# Side-chain swaps in a minibinder against a Prevotella DUF6108 protein

The target was a DUF6108 family protein from Prevotella, possibly a single domain of it.

Target sequence: MANAQEGLAVNNIFQQYGHSKGCKMVVMKNTKLRGFHLIIYKSLTYPDKYAADINTHLKTDRRAAKKIREVIDNGSIASGYYMMPPHANGINRYVLFSHTSKGKGAVIYIEDELSPEDIMTICYTKRGW

Starting binder: DLIRRLYALLPRIKNRHLRRDLRMTVDVLEEYRRENGGGGSDDSENVDKYLRSIIDFIEDDVQ

A model of the two together, with the target as the first chain:
Amino acid sequence: MANAQEGLAVNNIFQQYGHSKGCKMVVMKNTKLRGFHLIIYKSLTYPDKYAADINTHLKTDRRAAKKIREVIDNGSIASGYYMMPPHANGINRYVLFSHTSKGKGAVIYIEDELSPEDIMTICYTKRGW
Amino acid sequence: DLIRRLYALLPRIKNRHLRRDLRMTVDVLEEYRRENGGGGSDDSENVDKYLRSIIDFIEDDVQ
């Protein structure tokens, strides 16, 4: 089994919280999203009580990331969309997250071979048809 | 149908960023189900568990 998440703290989020009470994780491999092929799509929803630890892991990965989009609300990040350094084999890696003022949130991790333009289309398409 | 219920509930999420991210995940699962329609029992049950949990997640936030 190849480990595609080398050096990313977000991998710890999915490993630690993927089966925790109040969290729900989905992992899809070789899947499509809005017409585009993705190698990996992971999503985790989490309750407020895990937000501080999850945000710590996200901040770690954020330091090395290219910030595609960030939304700041009252001095804290409400939404993030980050391109991580590519995998050693050239596969692109992205982390998205969002959370409410109450601390509930979602973390999404994507691996693909798409261009930055294509991944932007996926993430900001208004809806599937 | 859990996916149809989710698409009806997603607009009720107040935080637009969370709504967008959850919508993406529902889109992925809807595509998976459409392409694998009704065949796989274990994968279908796991997807249903996730969909039910997201419904609960949204309904807690709306109330």

All structures and outcomes here were computed, so every verdict reflects predicted binding rather than measured affinity.

## Helix 2 and the target's strands

The first variant combined the binder swaps D21L and V62I, and versus the starting design it was predicted to be the stronger binder. D21, in helix 2, had hydrogen-bonded to the target's S98 and rested against I108. Leucine gave up that bond but packed against the target's L96, F97, S98 and I108. This largely nonpolar patch plausibly suited it better than a carboxylate, which is costly to strip of water. Position 62, in helix 3, had no lasting target contact either way. The contacts pointed to D21L, though neither swap was tested alone. Both were kept, and this variant became the baseline, the best design so far.

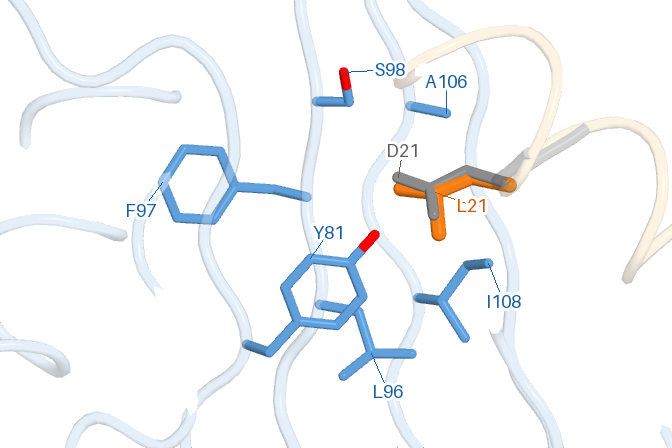
D21L beside the target's L96, F97, S98 and I108, with the old side chain gray, the new one orange and target residues blue. Here and below, any dashes link polar atoms that lie close in one sampled model; some don't hold up in repeat predictions, and the text doesn't count them.

L22A and E35Y, placed together in the baseline, seemed unfavorable to predicted binding. L22 had only grazed the target's T45 and A106, and E35 its K32, and neither replacement held a steady contact. Farther off, the binder's D60 lost a salt bridge to the target's K104. Removing the leucine may have loosened the binder's own packing, but the two effects could not be separated. The pair was dropped.

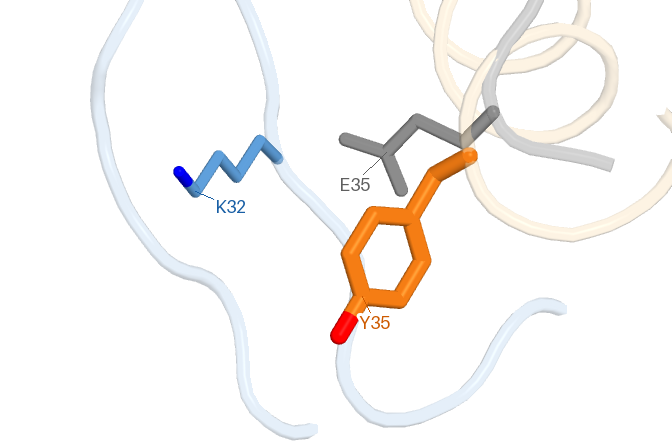
E35Y with the target's K32.

Carrying L29P, the binder was impaired in modelled binding relative to the baseline. L29 had lain against the target's V26, a contact proline did not keep, and the binder's T25 lost its packing and backbone hydrogen bond with the target's Y41. Proline lacks the amide hydrogen that a helix needs, so it probably disturbed helix 2 as well. L29 stayed.

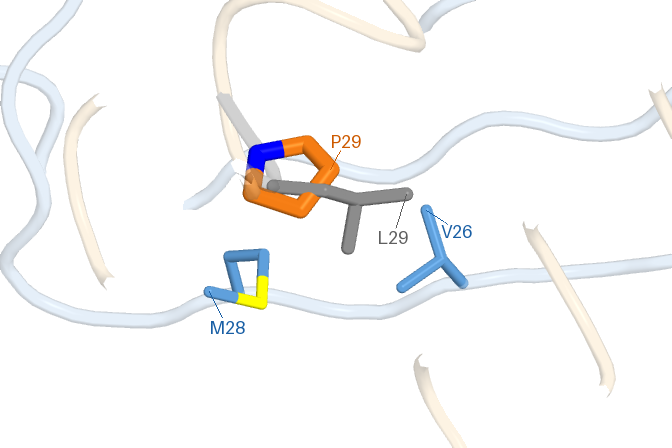
L29P with the target's V26 and M28.

Taken on its own, Y32W appeared binding-neutral in the prediction. Both rings leaned on the target's M28, and the larger indole found no new partner, so the baseline kept tyrosine.

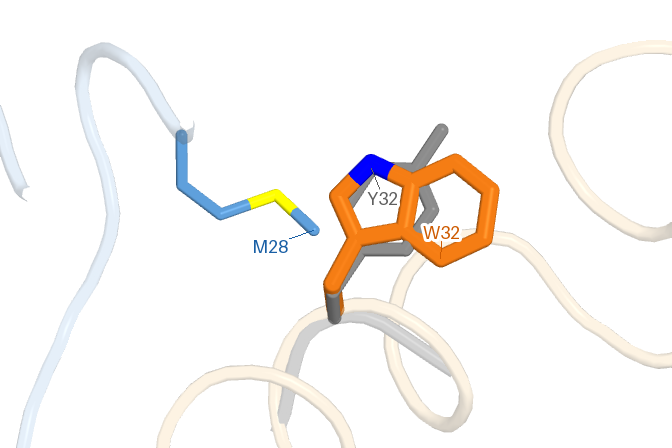
Y32W with the target's M28.

Computationally, the binder carrying T25I bound comparably to the baseline. T25 had packed against the target's V26, Y41 and S43 and hydrogen-bonded to the latter two. Isoleucine lost those bonds and sat against the target's S43 and I108. Both side chains are compact and beta-branched, and nonpolar packing may have made up for the missing hydroxyl. The swap was not kept.

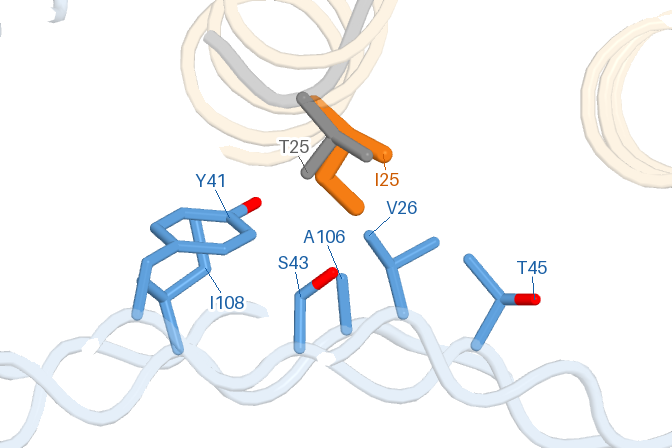
T25I among the target's V26, Y41, S43 and I108.

Versus the baseline, the R23Q variant was probably an equally good binder, going by the model. R23 had sat close to the target's R34, positive charge beside positive charge, whereas neutral glutamine only brushed it. Removing the like charge brought no clear gain, perhaps because water already screened it. R23 remained.

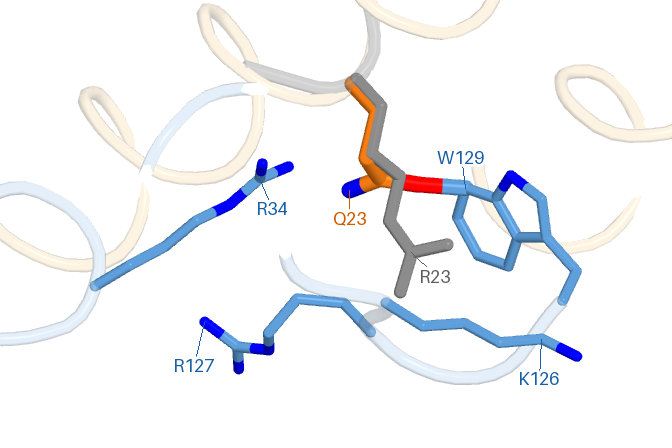
R23Q near the target's R34, R127 and W129.

## Around the target's K24 and V26

Y50D, introduced into the baseline, seemed favorable to predicted binding. Y50, in helix 3, had packed against the target's K24 and V26. Aspartate still touched both and added a salt bridge to K24. The ring was evidently dispensable, and pairing with the lysine was the likely benefit. Y50D joined the baseline.

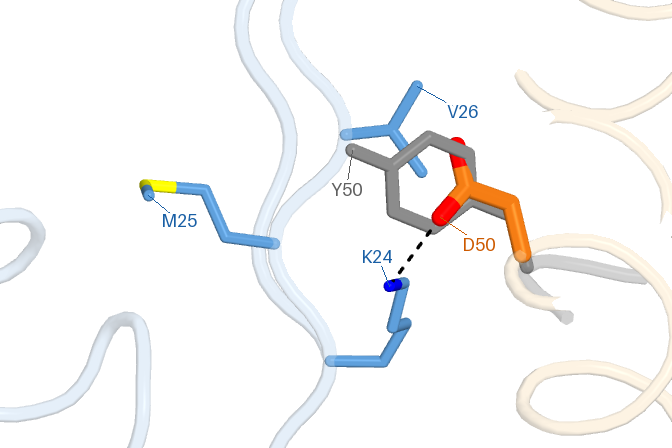
Y50D with the target's K24, M25 and V26.

With E30Q, the binder was unchanged in predicted binding. Neither glutamate nor glutamine at this helix 2 position engaged the target steadily, so the charge had no partner to lose. The baseline kept E30.

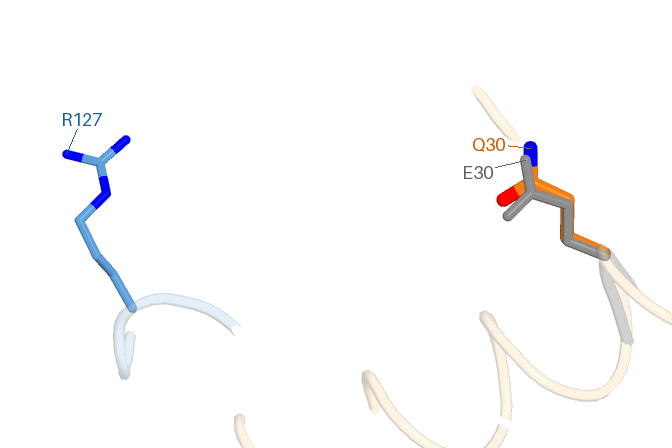
E30Q with the target's R127.

## The central sheet and its rim

By itself, L21I appeared neutral for modelled binding. Isoleucine retained the contacts with the target's F97, S98 and I108, let go of L96 and reached Y81 and A106. The patch seemed to accept either shape of aliphatic side chain. Leucine stayed.

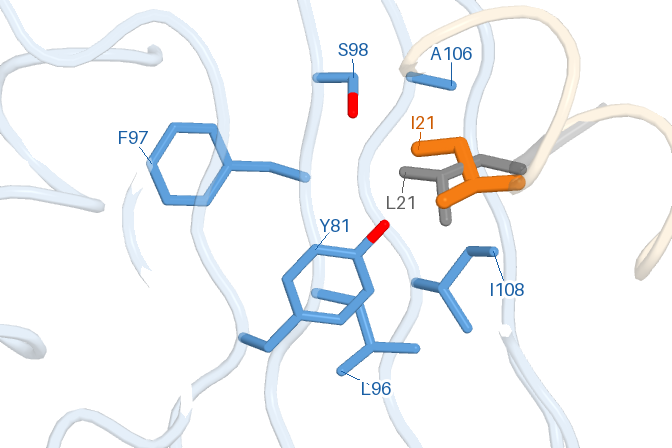
L21I among the target's Y81, L96, F97, S98, A106 and I108.

In the computation, the binder carrying F57T bound far less favorably than the baseline. The F57 ring, on helix 3, had packed against the target's T45 and K104, while threonine made only glancing contact with K24 and T45. A lysine's long hydrocarbon stem offers a good surface for a ring, and threonine was probably too short to cover it. F57 was retained.

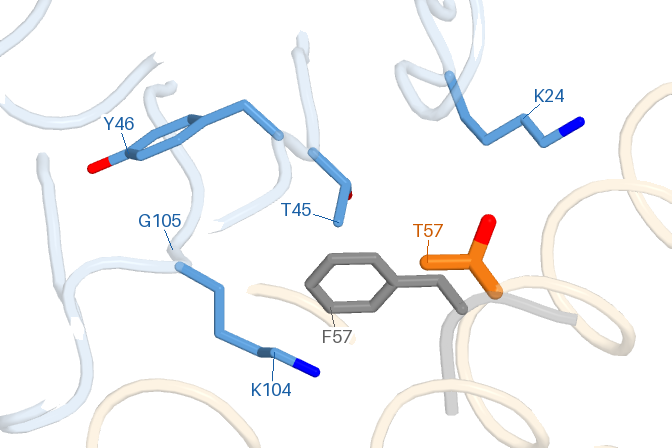
F57T with the target's K24, T45 and K104.

Against the baseline, the T25Y variant was predicted to be a much weaker binder. Tyrosine packed against the target's V26, S43 and T45, but lost threonine's contact with Y41 and its hydrogen bonds to Y41 and S43. Isoleucine had shed those bonds without a net penalty, so bulk was the likelier problem. Contacts also shifted at the binder's N15, H17 and L18, as if the ring had changed how helix 2 sat. The swap was discarded.

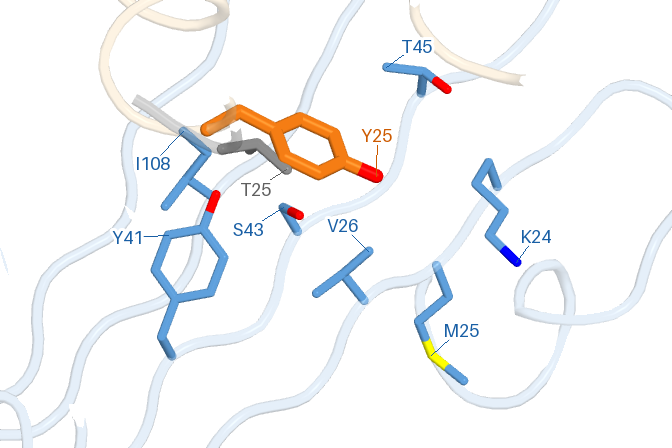
T25Y among the target's V26, Y41, S43 and T45.

## The target's C-terminal region and M28

R20H, when placed in the baseline, seemed inconsequential for predicted binding. R20, in helix 2, had lain against C123 and Y124 in a target helix, and histidine kept only Y124. Neither arginine's reach nor its full charge looked essential, but with no gain the baseline stood.

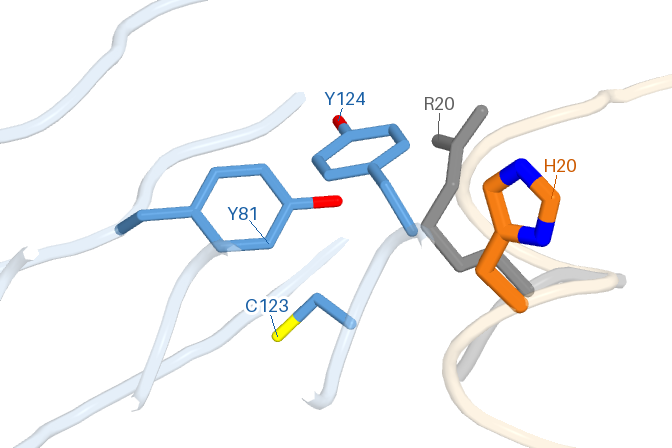
R20H with the target's Y81, C123 and Y124.

Carrying both R20K and Y32I, the binder was impaired in computed binding. Lysine held on to the target's Y124 but not C123, and isoleucine still touched the target's M28. Histidine had lost C123 at no evident cost, so that loss was a poor explanation. Position 32 may have preferred a ring, since tyrosine and tryptophan had fared alike, but neither swap was isolated. Both were dropped.

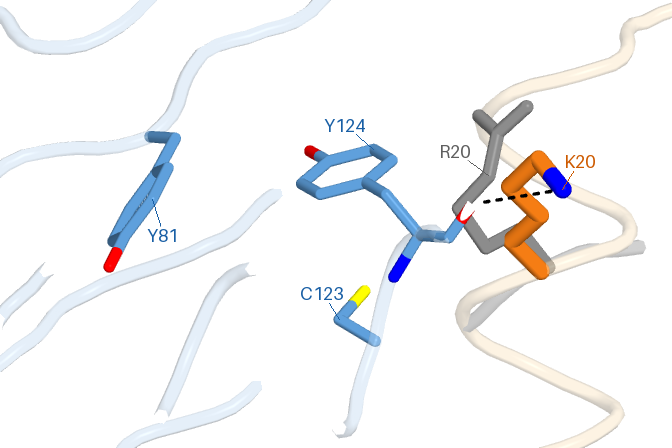
R20K with the target's Y81, C123 and Y124.

Taken alone, Y7T appeared neutral for predicted binding. In this comparison, neither side chain at this helix 1 position had a persistent target contact, consistent with a peripheral role. Y7 was kept.

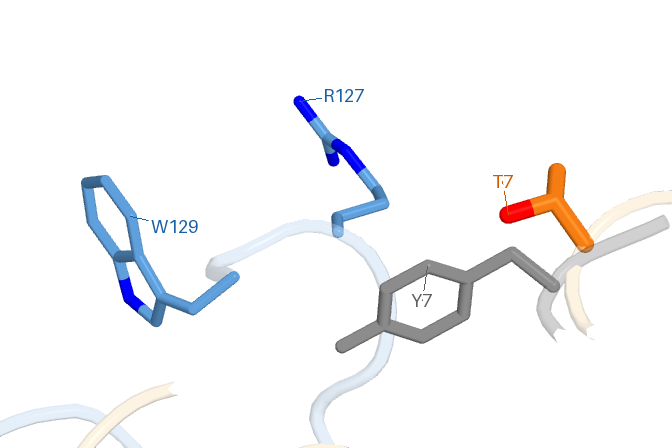
Y7T with the target's R127 and W129.

## Helix 3 and the interface edges

Computationally, the binder carrying S53G bound favorably compared with the baseline. S53 had packed against the target's K24, which glycine hardly reached, while the binder's F57 picked up contact with the target's G105. Glycine usually destabilizes a helix, and the contacts did not fully explain the gain. Removing the side chain may have let helix 3 settle more comfortably. S53G entered the baseline.

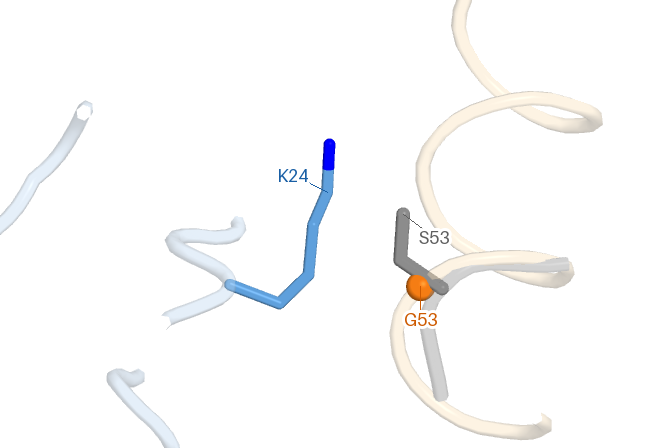
S53G with the target's K24.

Versus that baseline, the D61L variant was modelled as an equally good binder. D61 had formed a salt bridge with the target's K104, and leucine packed against the same lysine instead. Nonpolar contact apparently offset the lost charge pair. D61 stayed.

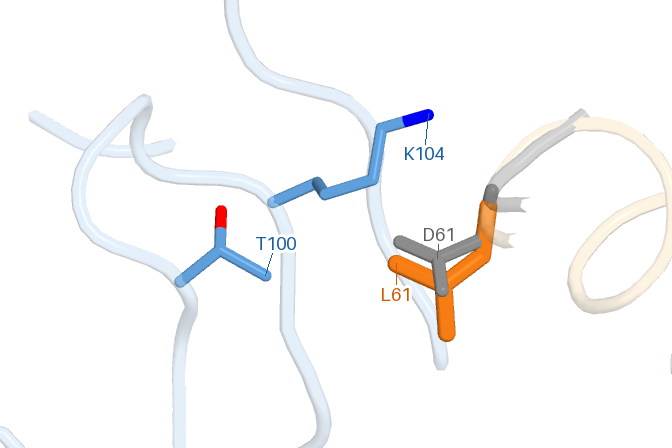
D61L with the target's T100 and K104.

V28I, added to the baseline, seemed to make no difference to predicted binding. V28, in helix 2, had nestled against the target's M28, L33 and Y41, and isoleucine kept these while also reaching T31. The site had room for the extra carbon but did not appear to reward it, so valine remained.

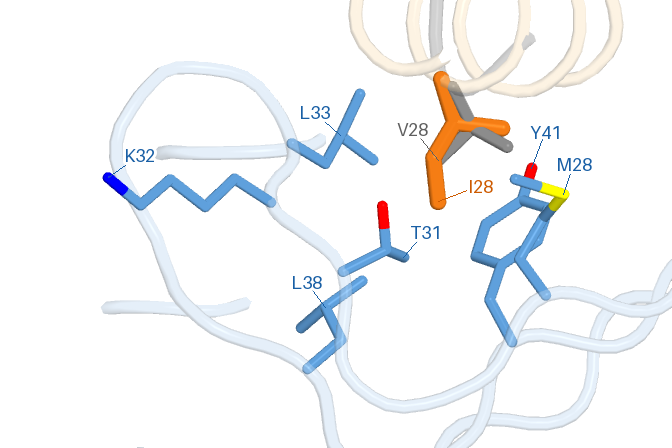
V28I among the target's M28, T31, L33 and Y41.

## What this target wants from a binder

The best design carried D21L, Y50D, S53G and V62I. It was predicted to bind far better than the starting design, with a confidently modelled interface.

Final binder: DLIRRLYALLPRIKNRHLRRLLRMTVDVLEEYRRENGGGGSDDSENVDKDLRGIIDFIEDDIQ

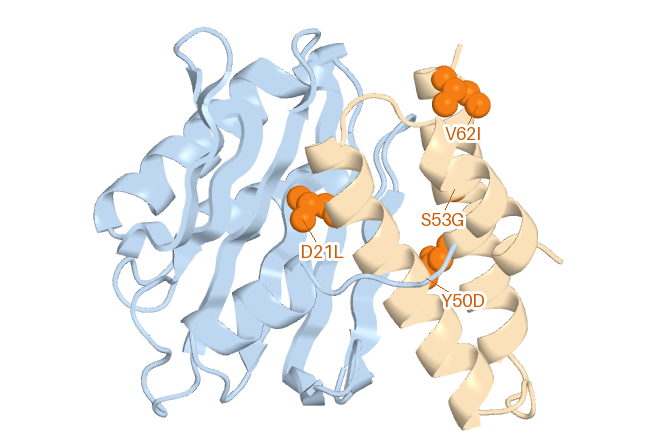
The final complex, with the target pale blue, the binder pale orange and side chains that differ from the start as orange spheres.

On helix 2, the predictions favored leucine or isoleucine at 21, against the target's F97, S98 and I108. Position 25 suited compact threonine or isoleucine near the target's S43. Valine or isoleucine at 28, leucine at 29 and an aromatic at 32 covered the target's V26, M28, L33 and Y41. The binder's H17, L18 and M24 also packed against the target, and D27 paired with its R34, though none of these was varied.

On helix 3, the predictions favored phenylalanine at 57 against the target's T45 and K104, aspartate at 50 opposite its K24, and glycine over serine at 53. The binder's D60 and D61 both paired with that K104, although leucine served equally at 61. Binder positions 7, 20, 23 and 30 each tolerated a single swap, even though Y7 and R23 rested on the target's W129 in the final model.

The predictions argued most strongly against a bulky ring at 25 and a small polar residue at 57. They also disfavored proline at 29 and the pairs L22A with E35Y and R20K with Y32I.